The target, a bacterial transposase sequence: MLEPFIEQKSRQLIYYLSRFLRGRLPYRELHLFVWDTLEEWSHFRVRSWRPETLREQVFWHLLYQIEYWSEPELKQNLKVRRELRYCLRFLHGYGQIPSYCVGVRP

The starting antibody Fv: VH: QVQLVQSGAEVKKPGASVKVSCKASGYDFEDYLIHWVRQAPGQGLEWMGWIYPLTGSTNYAQKVQGRVTMTADTSTSTAYMDLRSLRSDDTAVYYCARAGLLQYQLVWGQGTTVTVSS VL: DIVMTQTPLSLSVTPGQPASISCKSSQSLPPPQTLASFYWYLQKPGQPPQLLIYEASNRASGVPDRFSGSGSGTDFTLKISRVEAEDVGIYYCMQALNLLVTFGQGTKVEIK

Modelled complex:
Amino acid sequence: MLEPFIEQKSRQLIYYLSRFLRGRLPYRELHLFVWDTLEEWSHFRVRSWRPETLREQVFWHLLYQIEYWSEPELKQNLKVRRELRYCLRFLHGYGQIPSYCVGVRP
Amino acid sequence: QVQLVQSGAEVKKPGASVKVSCKASGYDFEDYLIHWVRQAPGQGLEWMGWIYPLTGSTNYAQKVQGRVTMTADTSTSTAYMDLRSLRSDDTAVYYCARAGLLQYQLVWGQGTTVTVSS
Amino acid sequence: DIVMTQTPLSLSVTPGQPASISCKSSQSLPPPQTLASFYWYLQKPGQPPQLLIYEASNRASGVPDRFSGSGSGTDFTLKISRVEAEDVGIYYCMQALNLLVTFGQGTKVEIK
Repeated sequence: MLEPFIEQKSRQLIYYLSRFLRGRLPYRELHLFVWDTLEEWSHFRVRSWRPETLREQVFWHLLYQIEYWSEPELKQNLKVRRELRYCLRFLHGYGQIPSYCVGVRP
Repeated sequence: QVQLVQSGAEVKKPGASVKVSCKASGYDFEDYLIHWVRQAPGQGLEWMGWIYPLTGSTNYAQKVQGRVTMTADTSTSTAYMDLRSLRSDDTAVYYCARAGLLQYQLVWGQGTTVTVSS
Repeated sequence: DIVMTQTPLSLSVTPGQPASISCKSSQSLPPPQTLASFYWYLQKPGQPPQLLIYEASNRASGVPDRFSGSGSGTDFTLKISRVEAEDVGIYYCMQALNLLVTFGQGTKVEIK
């Protein structure tokens, strides 16, 4: 179902993106996580819609940002990295959602 | 600059096969999808499928399923589309196009004309 | 399977006049997904397609501001405020969802 998928993938995203931002995960592994998530998402057949939760919006926003920014920017751009960390803190259960974390289901 | 350069025009007889190449440059080849799209003379764009070079995963349009094989050689940054059992209605310009996983701002190759005639 | 239906299929325009192209999808996507998955391409004579509008309303780099995109749900529109000779070609809408791509039939734009 949708909620268990988003919860499972959010925990994995926290793991992969946090390690990437600390320099402990290769970019390729982060990119493969995005691919695996999108491939699994493509198999959903349920057509009933529910509004995205704030956590889901942050989840999709982070996936979109990982794809949007180049590897050098994700590694070196301080503003990008700070904004990613703020969104991760919210996803992990801390702080308030920054207004720029507005994700959409692909 | 992101660039896709395709192999030259081909003339084939019905029943033969064609293999079109698409050499990529200016980006990390493995991280982006390569889509194949064809356009018959005077017709619109018809999606044929994609390959994800990093994993080799593919997805083919139903109309060509069973006749097409898409491959990628990461050591040469080149994608290939092999279409078998050619018919006259396979005459078209074949394009490769790069897409991101979440952003489909396509970058197109120049096109490869394939003519199938007796 | 999503079908994209463009109207009109052919459009003849006096230079300097506006033009409007409609694209309707057979399947409504929840907002705002429909905006993020929707694109317009122009194929000029003898060329591969080139990106005009991404995410339904954003102009690609180098695209003049006389081009604008709008829409939501199933109904999307491309407008050209003043058509110029260089705008001749075939315009395609495209929807990408779940790693799948669907093109409209194309709209041929000509100068009268």

The site is mostly helical. Target Trp35 lies against H:Trp50, H:Tyr52, H:Leu101 and L:Leu99, while target Leu38, Leu63 and Tyr64 surround H:Leu102. Target Arg28 pairs with acids in CDR-H1, and the target loop from Val104 to Pro106 meets CDR-L1.

H: and L: mark the heavy and light chains, unprefixed residues belong to the target, and numbering runs sequentially along each chain. All structures and outcomes come from comparing computed predictions, not from measurement.

## Variant 1: L:Pro32

My guess is that L:proline 32 to tyrosine weakens predicted binding. The proline rests against Val104, whereas the tyrosine variant cannot be placed reliably on the target. The larger ring may lack room.

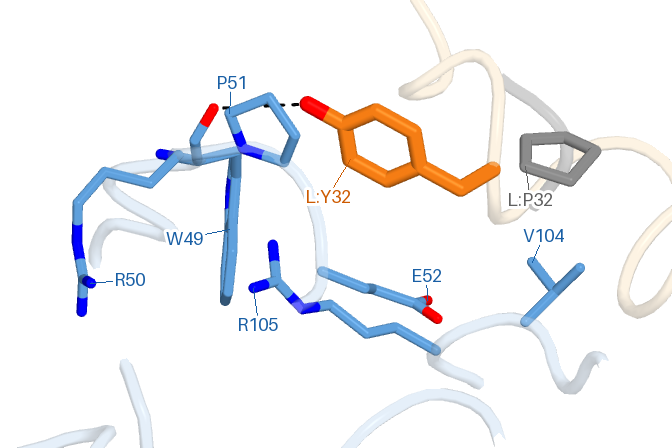
L:proline 32 to tyrosine near Trp49, Val104 and Arg105, with the old side chain gray, the new one orange and the target blue. Dashes in these pictures mark polar contacts in a single prediction; the text counts only contacts that most of the models share.

## Variant 2: H:Gly100 and L:Thr34

The short version for H:glycine 100 to lysine with L:threonine 34 to serine: much better predicted binding. The glycine grazes Glu67, the lysine only grazes Glu67 and Tyr68, and neither residue at L:34 makes a steady contact.

Elsewhere, H:Tyr32 gains His31, H:Leu33 gains Trp35 and L:Leu99 gains Ser42, though H:Leu101 loses its backbone hydrogen bond to Glu67. The loops may settle differently, but neither change can be credited alone. Both carry forward.

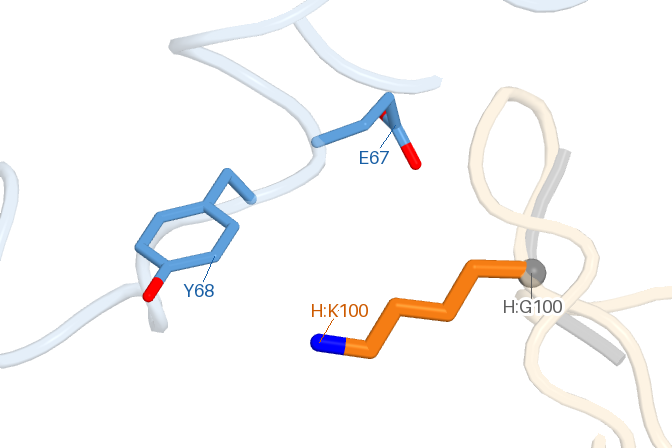
H:glycine 100 to lysine beside Glu67 and Tyr68.

## Variant 3: H:Tyr52 and H:Leu101

Note on H:tyrosine 52 to tryptophan with H:leucine 101 to isoleucine: predicted affinity falls sharply. Tryptophan keeps Trp35 and adds Glu39, but gives up the tyrosine's hydrogen bond to His31. Isoleucine trades His31 for Leu38. The pose shifts, and H:Asp31 and H:Tyr32 also leave His31, so abandoning that histidine is a plausible cause.

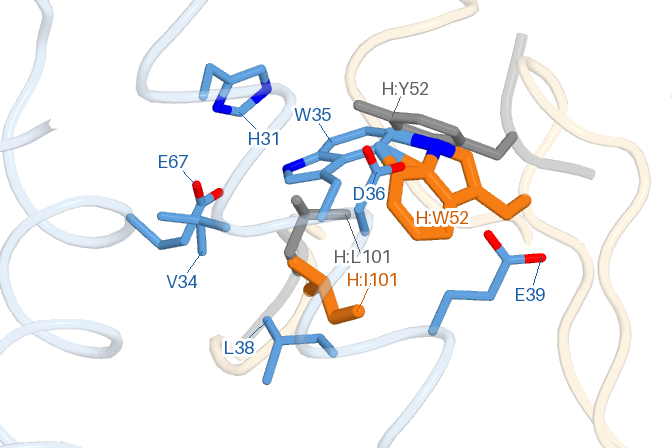
H:tyrosine 52 to tryptophan and H:leucine 101 to isoleucine around His31, Trp35 and Leu38.

## Variant 4: H:Glu30 and H:Leu101

I expect H:glutamate 30 to aspartate with H:leucine 101 to valine to weaken binding. The shorter acid loses the salt bridge to Arg28, and valine exchanges His31 for Leu38. CDR-H1 also loosens on His31, and new hydrogen bonds to Glu67 apparently do not compensate. Reach may matter at either position.

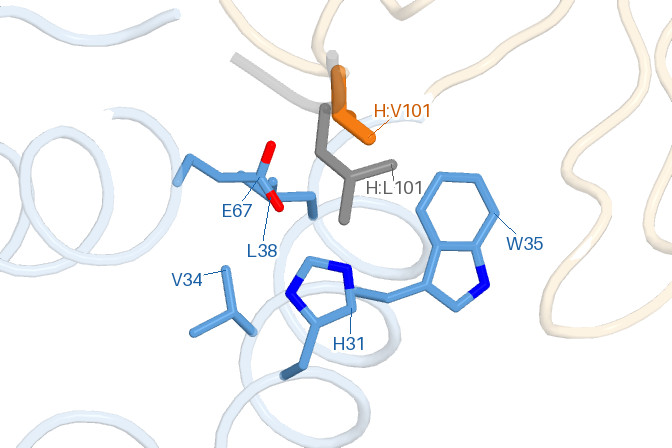
H:leucine 101 to valine among His31, Trp35, Leu38 and Glu67.

## Variant 5: H:Leu102

The short version for H:leucine 102 to phenylalanine: little change in predicted binding. The ring keeps leucine's contacts with Leu38, Leu63, Tyr64, Glu67 and Pro106 and adds Val34. This largely hydrophobic pocket seems to accept the extra bulk without rewarding it, and leucine stays.

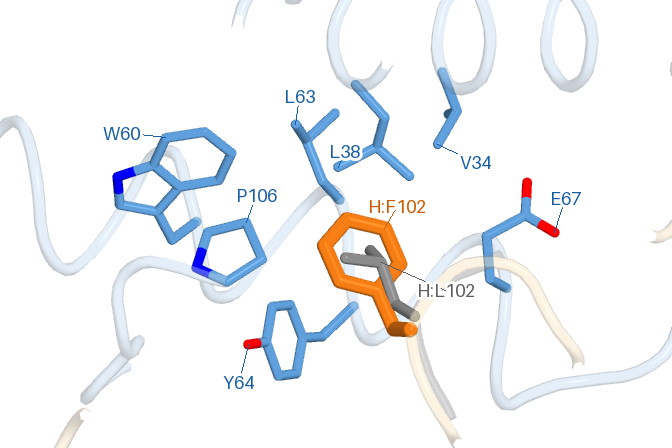
H:leucine 102 to phenylalanine among Val34, Leu38, Leu63 and Tyr64.

## Variant 6: H:Asp31 and H:Leu101

Note on H:aspartate 31 to glutamine with H:leucine 101 to tyrosine: computed affinity drops steeply. The aspartate pairs with Arg28, and both original residues touch His31. The variant has no dependable pose, so crowding by the tyrosine is only a conjecture.

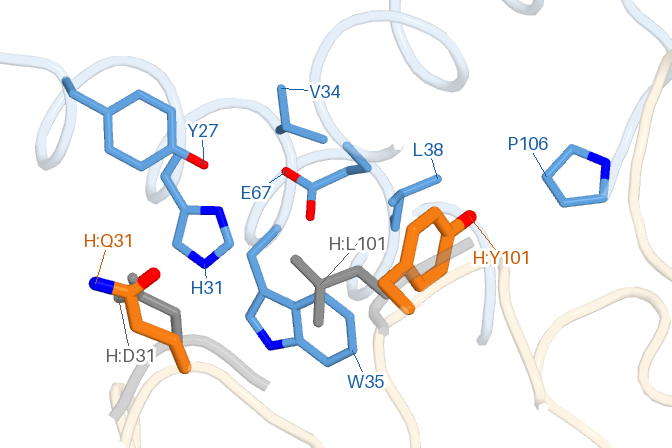
H:aspartate 31 to glutamine and H:leucine 101 to tyrosine near Tyr27, His31 and Trp35.

## Variant 7: H:Gln103 and L:Leu99

My guess is that H:glutamine 103 to arginine with L:leucine 99 to isoleucine greatly weakens modelled binding. Arginine keeps Tyr68 but swaps Glu67 for Tyr64. Isoleucine keeps Ser42 and loses Trp35 and Leu38. Branching near the backbone may spoil that packing, although the arginine could also contribute.

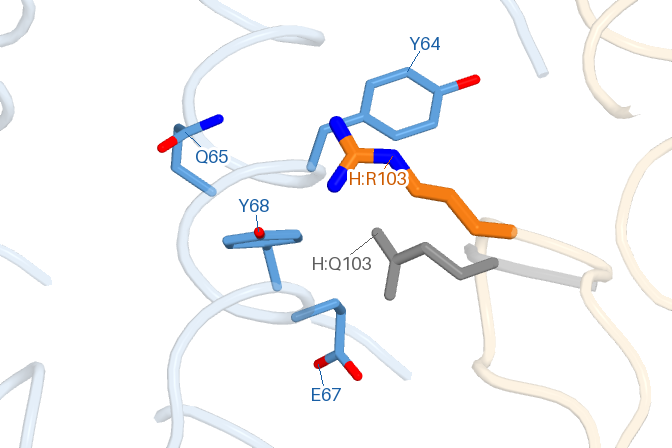
H:glutamine 103 to arginine beside Tyr64, Glu67 and Tyr68.

## Variant 8: L:Leu35

The short version for L:leucine 35 to glutamate: better predicted binding. Neither side chain touches the target steadily, so the contacts do not explain the gain. This CDR-L1 glutamate joins the best design so far.

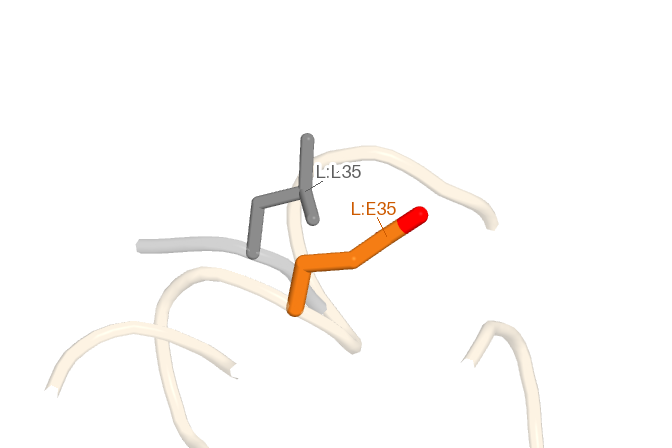
L:leucine 35 to glutamate, with no target residue close enough to draw.

## Variant 9: H:Gln103

Note on H:glutamine 103 to methionine: predicted affinity stays about level. In the best design so far, glutamine lies against Tyr64. Methionine meets Glu67 and Tyr68 instead, and H:Leu101 regains its backbone hydrogen bond to Glu67. The amide appears dispensable, but with no advantage to methionine, glutamine remains.

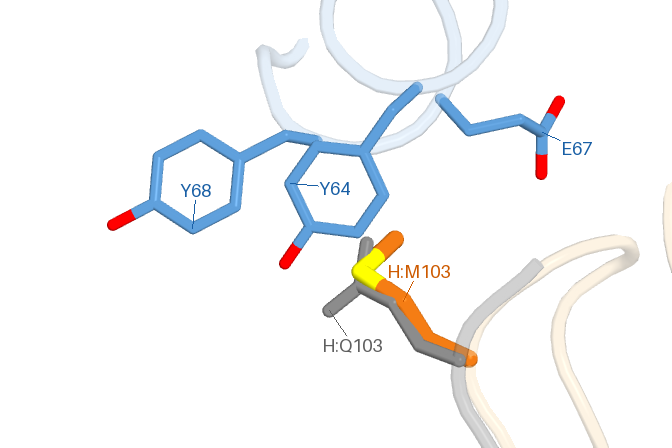
H:glutamine 103 to methionine near Tyr64, Glu67 and Tyr68.

## Variant 10: L:Leu99

I expect L:leucine 99 to histidine to weaken binding. Leucine spans Trp35 and Ser42, while histidine keeps only Trp35. A polar ring probably suits this spot less well, despite new hydrogen bonds from H:Tyr32 and H:Lys100.

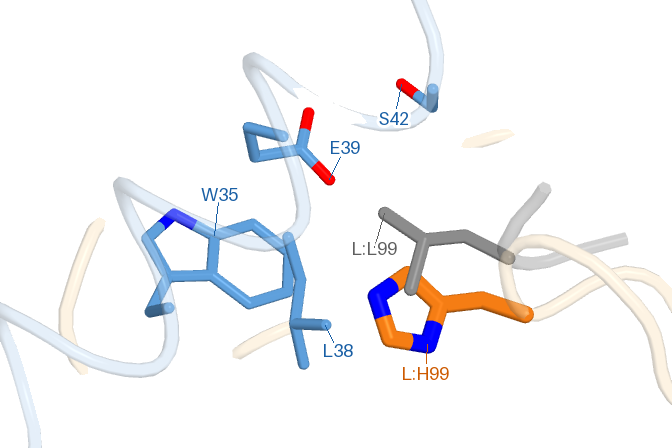
L:leucine 99 to histidine beside Trp35 and Ser42.

## Variant 11: L:Pro32

The short version for L:proline 32 to alanine: no real change in predicted binding. Alanine touches Val104 as proline does. Taken with the tyrosine result, this suggests that small size matters more than proline's rigidity. Proline stays.

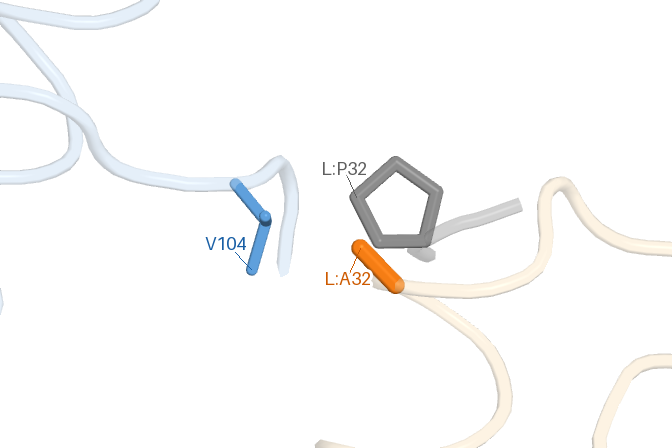
L:proline 32 to alanine against Val104.

## Variant 12: L:Leu99

Note on L:leucine 99 to phenylalanine: modelled affinity is essentially as before. The ring keeps Trp35 and Ser42 and adds Leu38 and Glu39, while H:Leu33 loses Trp35. A larger nonpolar group seems an even exchange, so leucine is retained.

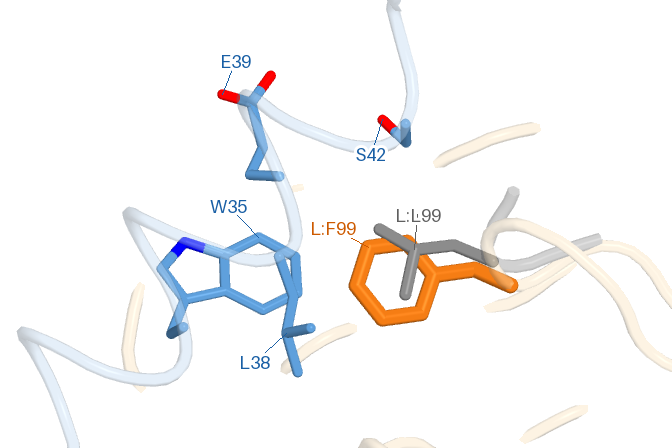
L:leucine 99 to phenylalanine among Trp35, Leu38, Glu39 and Ser42.

## Variant 13: L:Leu99

My prediction is that L:leucine 99 to valine severely weakens binding. Valine loses Trp35 and only brushes Ser42, and H:Leu54 comes away from Arg28. Like isoleucine, valine branches at its beta carbon, and it probably cannot reach the tryptophan as leucine does.

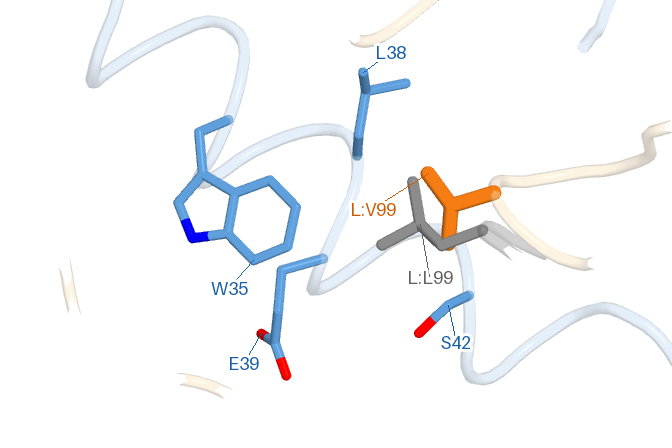
L:leucine 99 to valine near Trp35 and Ser42.

## Variant 14: H:Leu102 and L:Asn98

The short version for H:leucine 102 to tryptophan with L:asparagine 98 to serine: worse predicted binding. Tryptophan keeps the pocket contacts and adds a hydrogen bond to the Val104 backbone. Serine leaves Ser42 for Trp41 and bonds to Pro106, backbone to backbone.

However, the pose shifts, and H:Glu30 and H:Asp31 lose their salt bridges to Arg28. Gains at one end of the site seem to cost more at the other.

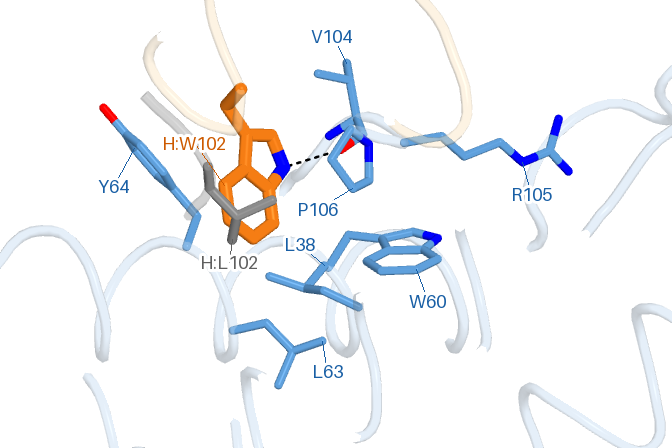
H:leucine 102 to tryptophan among Leu38, Tyr64, Val104 and Pro106.

## Variant 15: H:Lys100 and L:Ala36

Note on H:lysine 100 to isoleucine with L:alanine 36 to aspartate: expected affinity is far lower. Lysine skims Glu67 and Tyr68, and alanine skims Val104. No reliable pose emerges for the variant. Removing a positive charge near Glu67 or putting an acid near nonpolar Val104 could each be responsible.

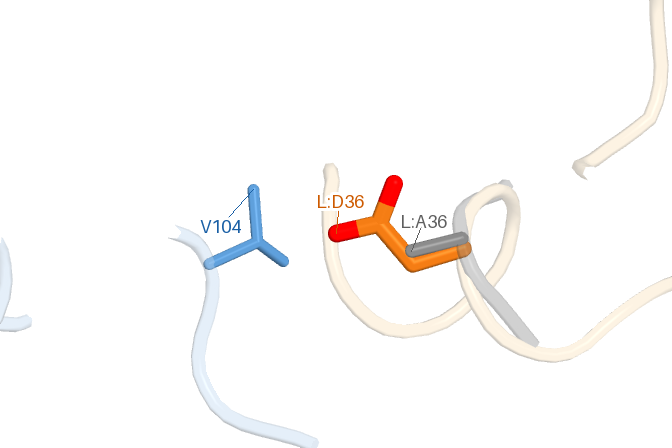
L:alanine 36 to aspartate near Val104, with the variant laid onto the earlier design's pose.

## Variant 16: H:Asp31

I expect H:aspartate 31 to tyrosine to strengthen binding. Aspartate offers a salt bridge to Arg28, plus packing and a backbone hydrogen bond at His31. Tyrosine instead lies across Tyr27, Arg28 and His31. H:Tyr32 moves from His31 to Glu67, H:Lys100 settles against Glu67, and H:Leu101 gains Leu38.

Broad aromatic packing may outweigh the lost charge pair, especially as H:Glu30 still pairs with Arg28. The tyrosine carries forward.

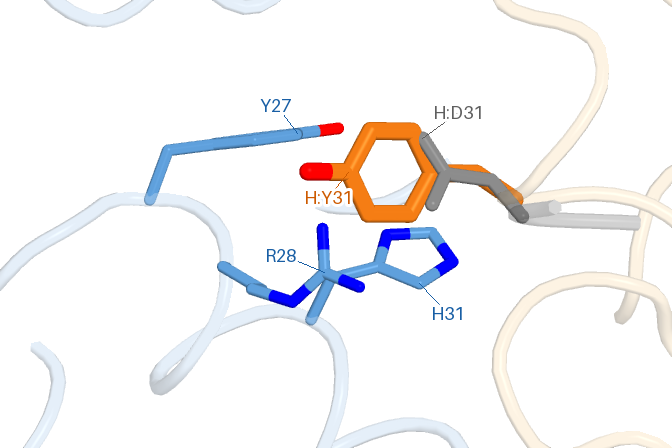
H:aspartate 31 to tyrosine against Tyr27, Arg28 and His31.

## Variant 17: H:Tyr31

The short version for H:tyrosine 31 to phenylalanine: much the same predicted binding. Both rings cover Tyr27, Arg28 and His31, which suggests that the hydroxyl adds little. L:Pro30 loses Trp49 at no evident cost. Tyrosine stays.

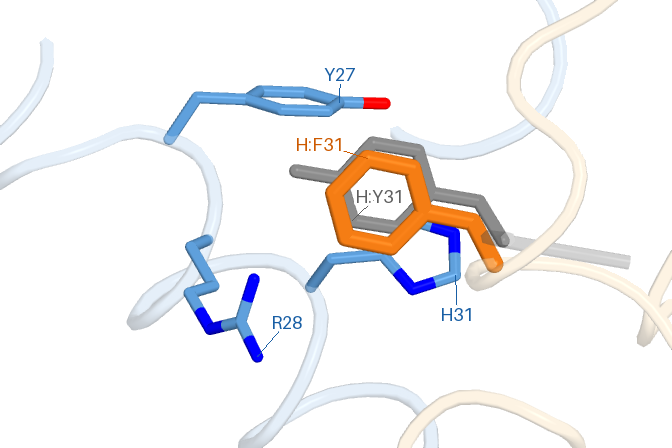
H:tyrosine 31 to phenylalanine beside Tyr27, Arg28 and His31.

## Variant 18: L:Leu97

Note on L:leucine 97 to valine: computed affinity hardly moves. Leucine only grazes Pro106 and valine makes no steady contact, so there is probably little to lose. The change is not kept.

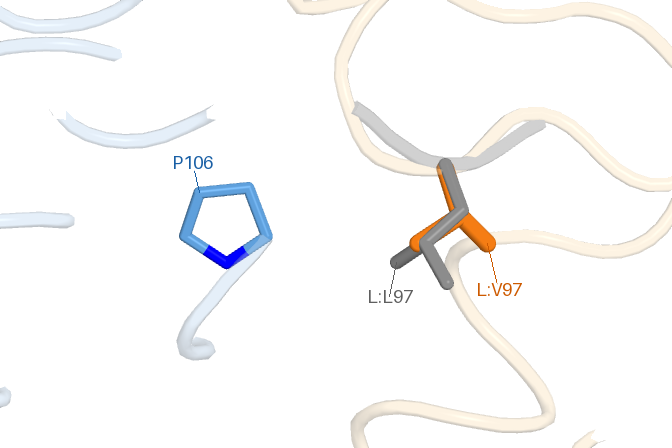
L:leucine 97 to valine near Pro106.

## The resulting design

Variant 16 is the best overall, with a confidently modelled interface and far better predicted binding than the start. It carries H:Tyr31, H:Lys100, L:Ser34 and L:Glu35.

Its sequence: VH: QVQLVQSGAEVKKPGASVKVSCKASGYDFEYYLIHWVRQAPGQGLEWMGWIYPLTGSTNYAQKVQGRVTMTADTSTSTAYMDLRSLRSDDTAVYYCARAKLLQYQLVWGQGTTVTVSS VL: DIVMTQTPLSLSVTPGQPASISCKSSQSLPPPQSEASFYWYLQKPGQPPQLLIYEASNRASGVPDRFSGSGSGTDFTLKISRVEAEDVGIYYCMQALNLLVTFGQGTKVEIK

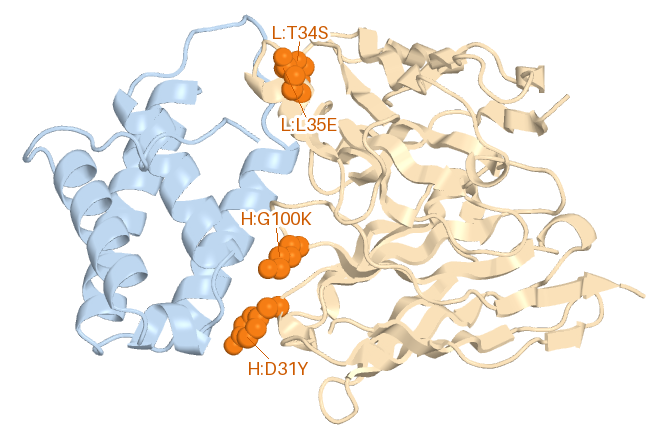
The whole final complex, with the target pale blue, the binder pale orange and side chains that differ from the start as orange spheres.

## What this target wants

The predictions favor nonpolar cover around Trp35, supplied by H:Leu33, H:Trp50, H:Tyr52, H:Leu101 and L:Leu99. Leucine or phenylalanine serves at L:99, and likewise at H:102 in the neighboring pocket.

Around Arg28 and His31, they favor an aromatic ring at H:31, alongside the H:Glu30 salt bridge and the H:Tyr52 hydrogen bond. The target loop suits a small residue at L:32, with L:Gln33 bonding to the Pro106 backbone. H:Lys100 and L:Ser34 are supported only as a pair, and L:Glu35 helps without a steady contact.

The predictions disfavor tyrosine at L:32 and valine or histidine at L:99. On the less certain evidence of paired changes, they also argue against replacing H:Leu101 with a beta-branched residue or tyrosine, and against changes that draw the heavy chain away from Arg28 and His31.